Client: The target is a STAS/SEC14 domain-containing protein from Bacteroidota.

Target sequence: MNYTITIEHELRIIRYTHSGLIKEADIGEVWKHLLAMKEFTQLNYNLFSDYRNGQLQIPVSFLQELIDFMRTIESIVKGKKQALVLDDPRNVAVSMLFEDKVNKEIGFNVKIFTTEASALRWLAI

Starting minibinder sequence: EEEEETKRKLRIVELVQGILTELIKDNLKKLEKAKGDGELEEEIIKEIKLLEKLIKKAFSLFFQ

Co-folded model of the target and the binder:
């Protein structure tokens, strides 16, 4: 439960940082938080998601549940960008699967980066 | 210094590729259990092909 969400209005991004152990319920809580934010749902801000100090402990089977959820909010996420900043090998592997599936099935533009600078450059496009 | 950073990136790529390879092995076991269910077999084969694609992509994440 160690996450922060801040808004960078000048860049039109929502900066989400999550540290420590991250389980399925934590992912659900974060999305509930984001869906309550007009910057995300109405003003078309993109997501900067930083997991560099987090450890995703979610089974691969949970990805289908997450993708099913993303379908229910397709109208909100379609065309938006989410930069995932991470360098732990397991976090990278799980996130690569998420990236491929949501890009293909929902049109939510998710991309993986290993540095903050590259993520911010991509989000500015 | 740059050599050490390159070694770190290569190690991370190898670990990511190892994890994806283990997921392929898991799916091969599922494919054996799914024998006779053509629709399930096709779905599992698609997942394996995706994992193979991601193994190739892992290198470019760190060495673009």
């Amino acid at each position: 439960m160690n996450y922060t969400i801040t808004i960078e209005h000048e860049l039109r991004i929502i900066r989400y940082t999550h540290s420590g152990l991250i389980k399925e319920a934590d992912i659900g809580e974060v999305w509930k938080h984001l869906l309550a934010m007009k910057e995300f749902t109405q003003l078309n801000y993109n997501l900067f998601s930083d997991y560099r100090n987090g450890q995703l402990q979610i089974p691969v089977s949970f990805l289908q549940e997450l993708i099913d959820f993303m379908r229910t909010i397709e109208s909100i996420v379609k065309g938006k960008k989410q930069a995932l900043v991470l360098d732990d090998p397991r976090n990278v592997a799980v996130s690569m699967l998420f990236e491929d599936k949501v890009n293909k099935e929902i049109g939510f533009n998710v991309k993986i980066f290993t540095t903050e600078a590259s993520a911010l450059r991509w989000l500015a496009i | 210094e740059e050599e050490e950073e390159t070694k770190r990136k290569l190690r991370i790529v190898e670990l990511v590729q190892g994890i994806l390879t283990e997921l392929i092995k898991d799916n091969l076991k599922k494919l054996e259990k799914a024998k006779g269910d053509g629709e399930l077999e096709e779905e599992i084969i698609k997942e394996i092909k995706l994992l193979e694609k991601l193994i190739k992509k892992a290198f470019s994440l760190f060495f673009q």

Consultant: All structures and binding outcomes here are computed predictions, not measurements.

Client: How does the candidate with binder replacements L15W+A58W fare?

Consultant: It gives a large predicted loss. In the starting binder, Leu15 on helix 1 rests on target Pro89, while Ala58 on helix 2 grazes target Met96. The candidate cannot be placed reliably on the target. Two tryptophans may be too bulky, but their effects cannot be separated.

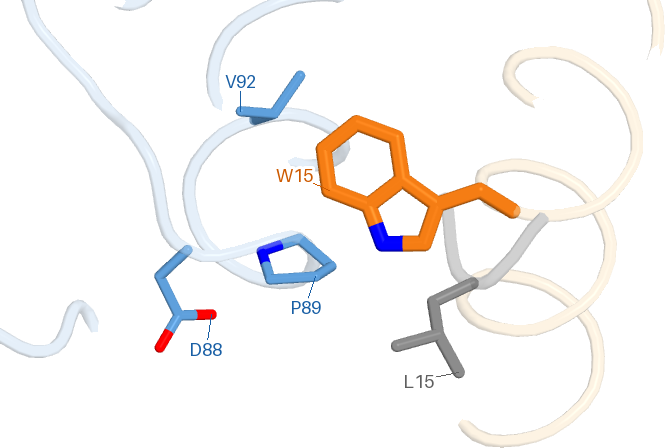
L15W is shown with the old side chain gray, the new one orange, and target Asp88, Pro89 and Val92 blue. Here and below, any dashes link polar atoms that lie close in one sampled model; the text follows the consensus of the predictions, so the two can differ.

Client: What about L54Y?

Consultant: It is predicted to weaken binding. Binder Leu54, on helix 2, lies against target Met96 and Leu97. Tyrosine's position is uncertain, but its broad, rigid ring may suit this hydrophobic patch less well.

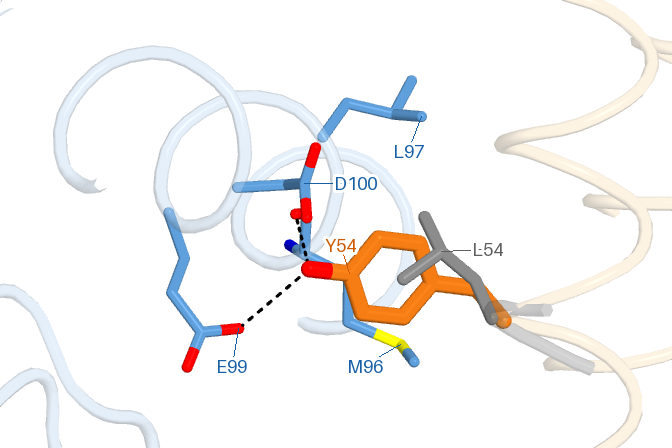
L54Y is shown with target Met96, Leu97, Glu99 and Asp100.

Client: And L50N+A58Y?

Consultant: The pair is expected to reduce affinity greatly. Binder Leu50, on helix 2, contacts target Leu97 and Asp100. Asparagine makes that position polar, while tyrosine adds bulk near target Met96. Either could hurt, and no dependable bound structure emerges.

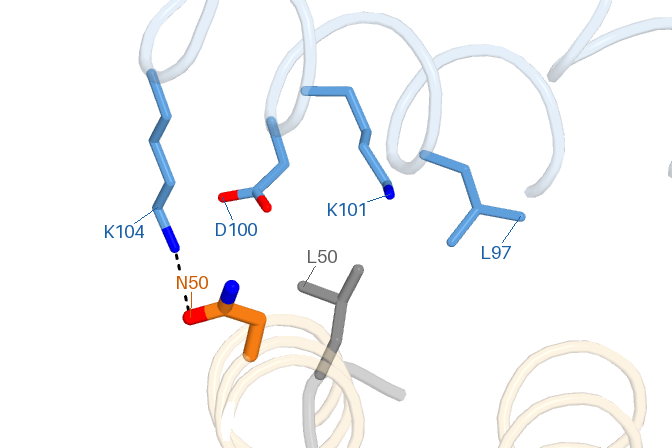
L50N is shown with target Leu97, Asp100, Lys101 and Lys104.

Client: What does L50Q do alone?

Consultant: That candidate is predicted to bind more weakly. Its contacts are unresolved, but a polar amide is probably a poorer partner than leucine for target Leu97.

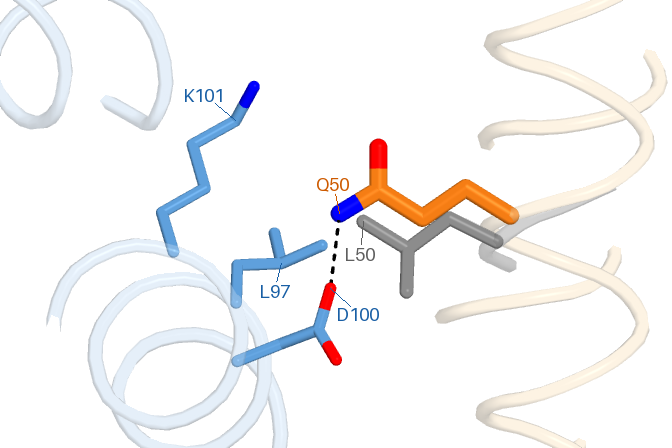
L50Q is shown with target Leu97, Asp100 and Lys101.

Client: How about E47T?

Consultant: It brings a predicted loss. Binder Glu47, on helix 2, forms a salt bridge with target Lys101. Threonine is short and uncharged, so losing that pairing is a plausible cause, though the new arrangement is uncertain.

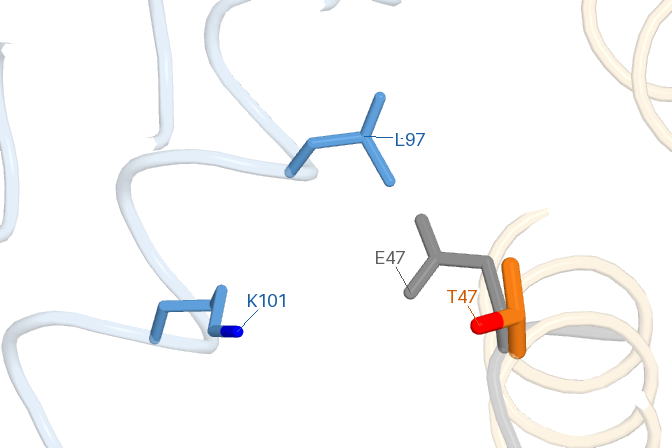
E47T is shown with target Leu97 and Lys101.

Client: What happens with A58L?

Consultant: This replacement is expected to reduce affinity. Binder Ala58 only brushes target Met96, but light contact need not mean there is room for leucine. Crowding is my inference, since the candidate has no reliable placement.

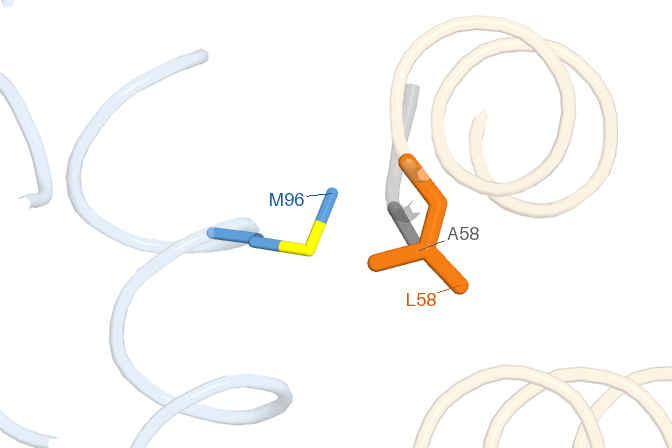
A58L is shown with target Met96.

Client: And L54F?

Consultant: Binding is predicted to weaken, and the ring's contacts are unclear. Phenylalanine lacks tyrosine's hydroxyl yet also loses, suggesting that target Met96 and Leu97 prefer leucine's shape and that hydrophobicity alone is insufficient.

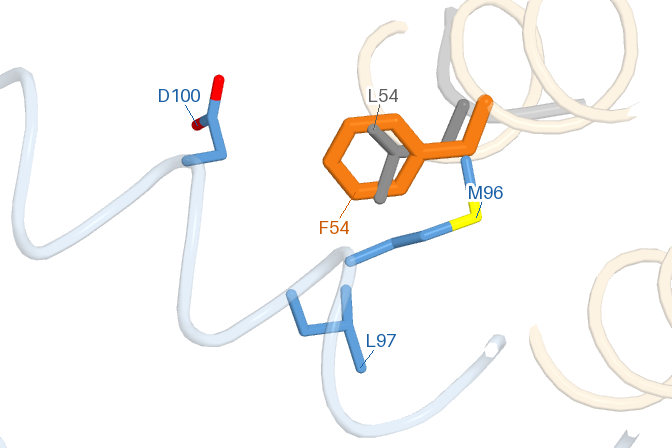
L54F is shown with target Met96, Leu97 and Asp100.

Client: What does F59P do?

Consultant: It gives a predicted gain, so this candidate becomes the parent sequence, the basis for further replacements and comparisons. Neither phenylalanine nor proline at this helix 2 position touches the target consistently, so the contacts do not explain the result.

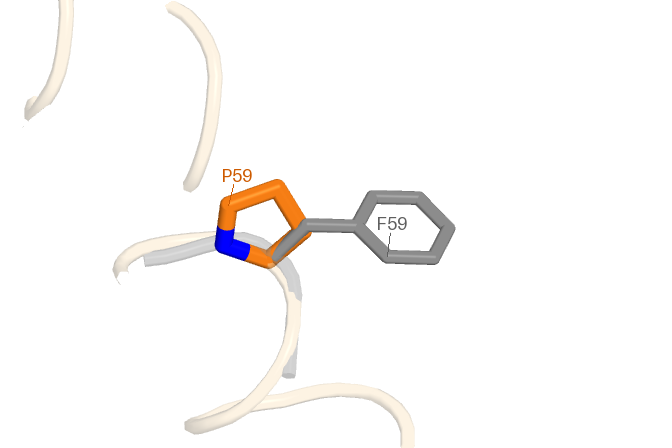
F59P is shown with no target residue close enough to draw.

Client: How does A58Y fare in that background?

Consultant: It is predicted to bind far more weakly. In the parent sequence, Ala58 now sits against target Met96. Tyrosine leaves the binding arrangement uncertain and, like leucine, probably exceeds the available space.

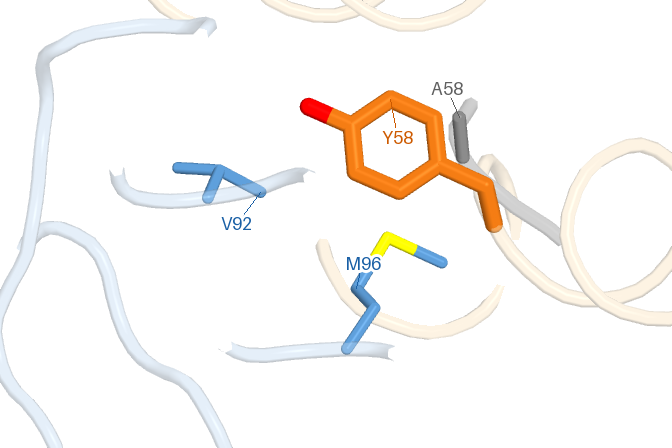
A58Y is shown with target Val92 and Met96.

Client: What about L61V?

Consultant: That is a large predicted gain, and it joins F59P in the parent sequence. Near the end of binder helix 2, valine contacts target Met96 and Ile112, just as leucine does. Meanwhile, binder Ile12 on helix 1 gains contact with target Pro89. The shorter hydrophobic side chain may let the whole binder settle more closely.

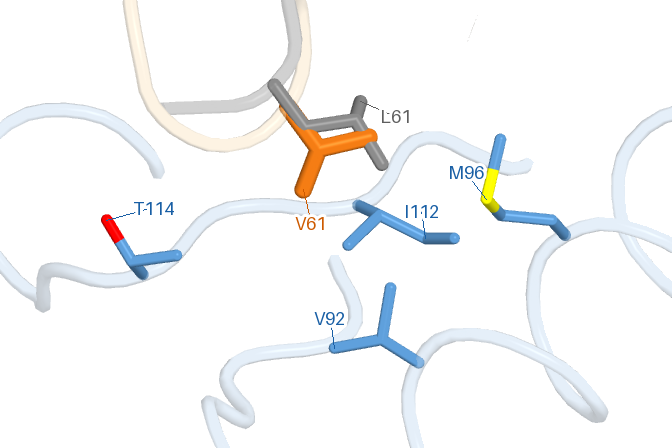
L61V is shown with target Val92, Met96, Ile112 and Thr114.

Client: And E47F+K57E?

Consultant: Together they are predicted to weaken binding sharply. Binder position 47 trades its salt bridge with target Lys101 for contact with target Leu97. Binder Lys57, on helix 2, lies along target Met96 and pairs with target Glu99, whereas glutamate there merely skims the methionine. Binder Leu51 also loses contact with target Leu97. Removing both salt bridges probably matters, but neither replacement can take the blame alone.

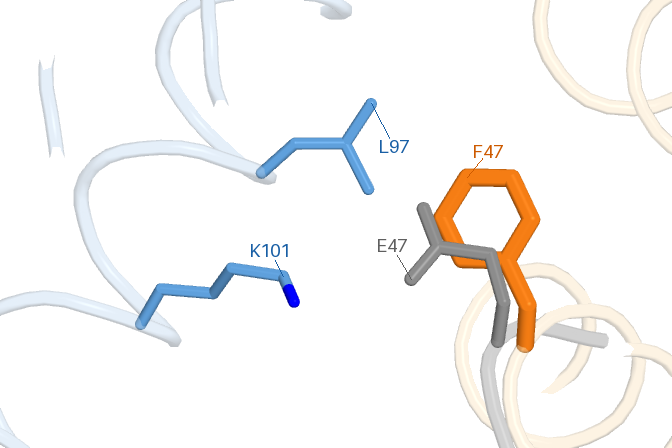
E47F is shown with target Leu97 and Lys101.

Client: What happens with V61S?

Consultant: A large loss is predicted. Binder Val61 nestles against target Met96 and Ile112. Serine cannot be positioned with confidence, but it is presumably too small and polar to cover those hydrophobic side chains.

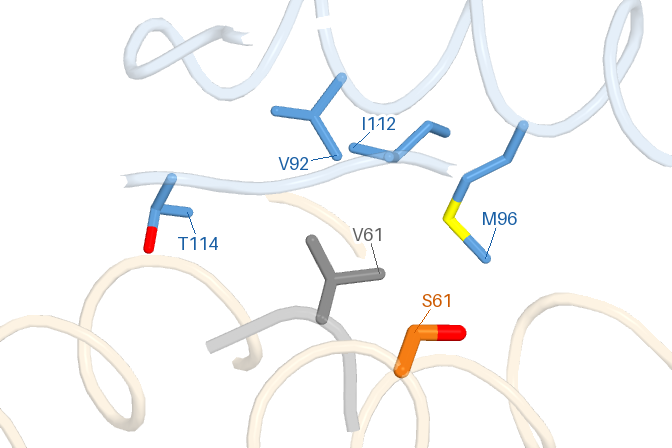
V61S is shown with target Val92, Met96, Ile112 and Thr114.

Client: How about V16Y?

Consultant: It is expected to reduce affinity substantially. Binder Val16, on helix 1, fits against target Pro89, Val92 and Ala93. No trustworthy arrangement emerges with tyrosine, which may be too large to sit so near the target helix.

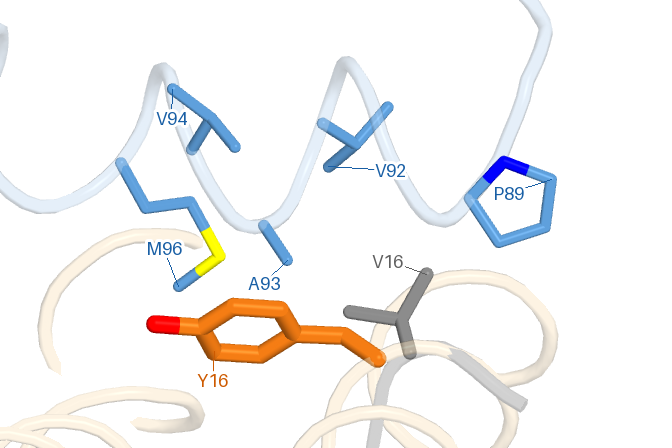
V16Y is shown with target Pro89, Val92, Ala93, Val94 and Met96.

Client: What does I12M do?

Consultant: It is predicted to strengthen binding and enters the parent sequence. Binder Met12 keeps isoleucine's contact with target Pro89, while binder Ala58 eases away from target Met96. Flexible methionine may adapt better to the proline ring, though the contacts offer no clear explanation.

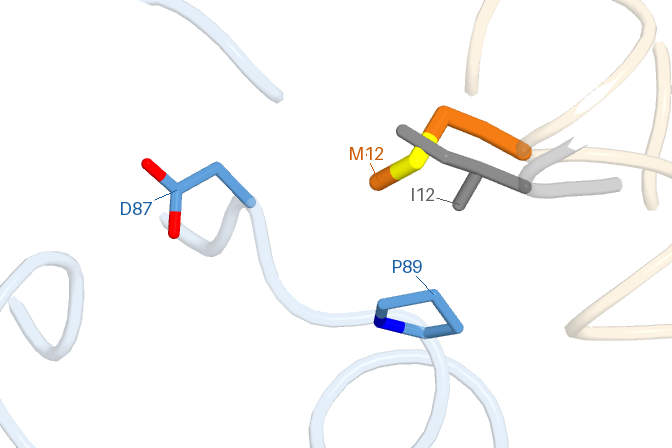
I12M is shown with target Asp87 and Pro89.

Client: And A58V?

Consultant: Predicted binding is about unchanged, so the parent sequence keeps alanine. Valine makes fuller contact with target Met96, and binder Met12 gains contact with target Asp88. A modest increase in size seems tolerated here, but the added contacts bring no evident benefit.

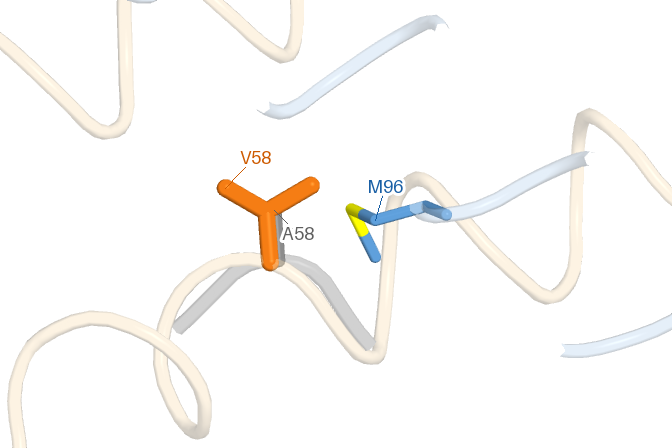
A58V is shown with target Met96.

Client: How does E1S+L23F fare?

Consultant: This candidate is predicted to bind more tightly, and both replacements carry forward. Binder position 1 has no lasting target contact with either residue. On binder helix 1, Leu23 contacts only target Val60, whereas Phe23 also reaches target Ala93, Val94 and Leu97. The ring's wider hydrophobic coverage is a plausible reason, although no candidate isolates it.

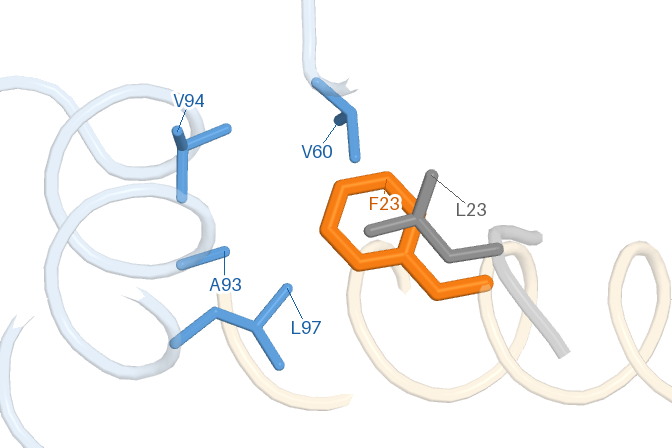
L23F is shown with target Val60, Ala93, Val94 and Leu97.

Client: What about L50V?

Consultant: Expected affinity stays about level, and the parent sequence retains leucine. Binder Leu50 lies against target Leu97, Asp100 and Lys101, while valine just grazes the first two. Given the predicted loss with glutamine, nonpolar character may matter more here than reach.

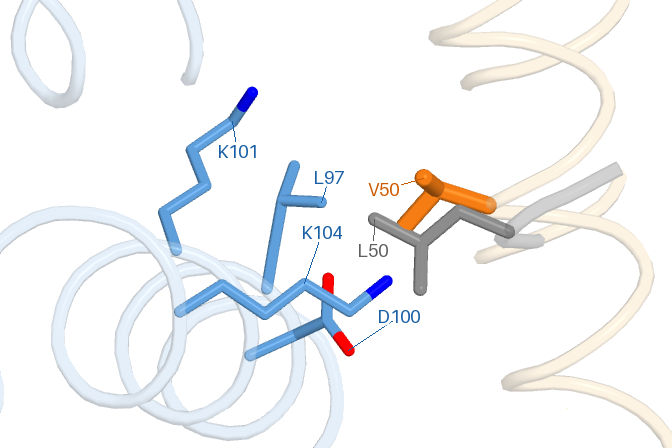
L50V is shown with target Leu97, Asp100, Lys101 and Lys104.

Client: Which candidate comes out best overall?

Consultant: The one carrying E1S+I12M+L23F+F59P+L61V, which is predicted to bind far more tightly than the starting binder and has a confidently modelled interface.

Its sequence is: SEEEETKRKLRMVELVQGILTEFIKDNLKKLEKAKGDGELEEEIIKEIKLLEKLIKKAPSVFFQ

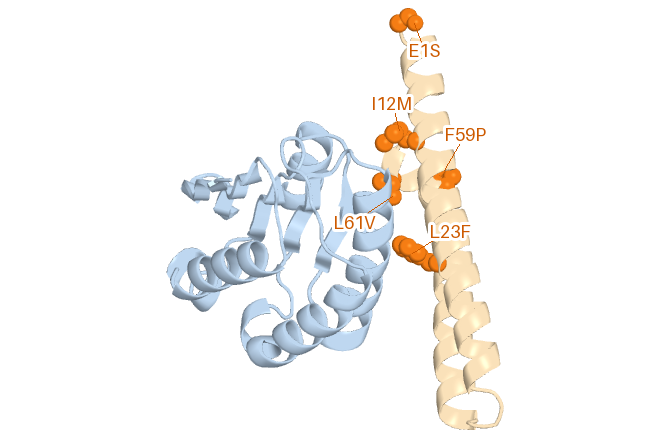
The whole final complex is shown with the target pale blue, the binder pale orange, and side chains that differ from the start as orange spheres.

Client: So what does this target want from a binder?

Consultant: The predictions favor two helices presenting well-sized hydrophobic side chains to the target's helical stretch from Pro89 to Leu97. On binder helix 1, Met12, Leu15, Val16 and Ile19 gather around target Pro89, and binder Leu20 meets target Ala93. Methionine is preferred to isoleucine at 12, and compact valine to tyrosine at 16. Binder Phe23 spans the patch from target Val60 to Leu97, though its support comes from a paired replacement.

On binder helix 2, they favor leucine at 54 against target Met96 and Leu97, valine at 61 against target Met96, leucine or valine at 50, and alanine or valine at 58. Proline at 59 is favored without steady contact. Farther along, binder Phe62 covers target Val92 and Thr114, and binder Gln64 hydrogen-bonds to the backbone of target Ile112, though neither is varied.

Charges flank this core: binder Glu47 pairs with target Lys101, and binder Lys53 with target Asp100. The predictions favor keeping Glu47 and, less certainly, Lys57 in the binder, while avoiding aromatic rings at 16 and 54, leucine or anything larger at 58, and polar side chains at 50 and 61.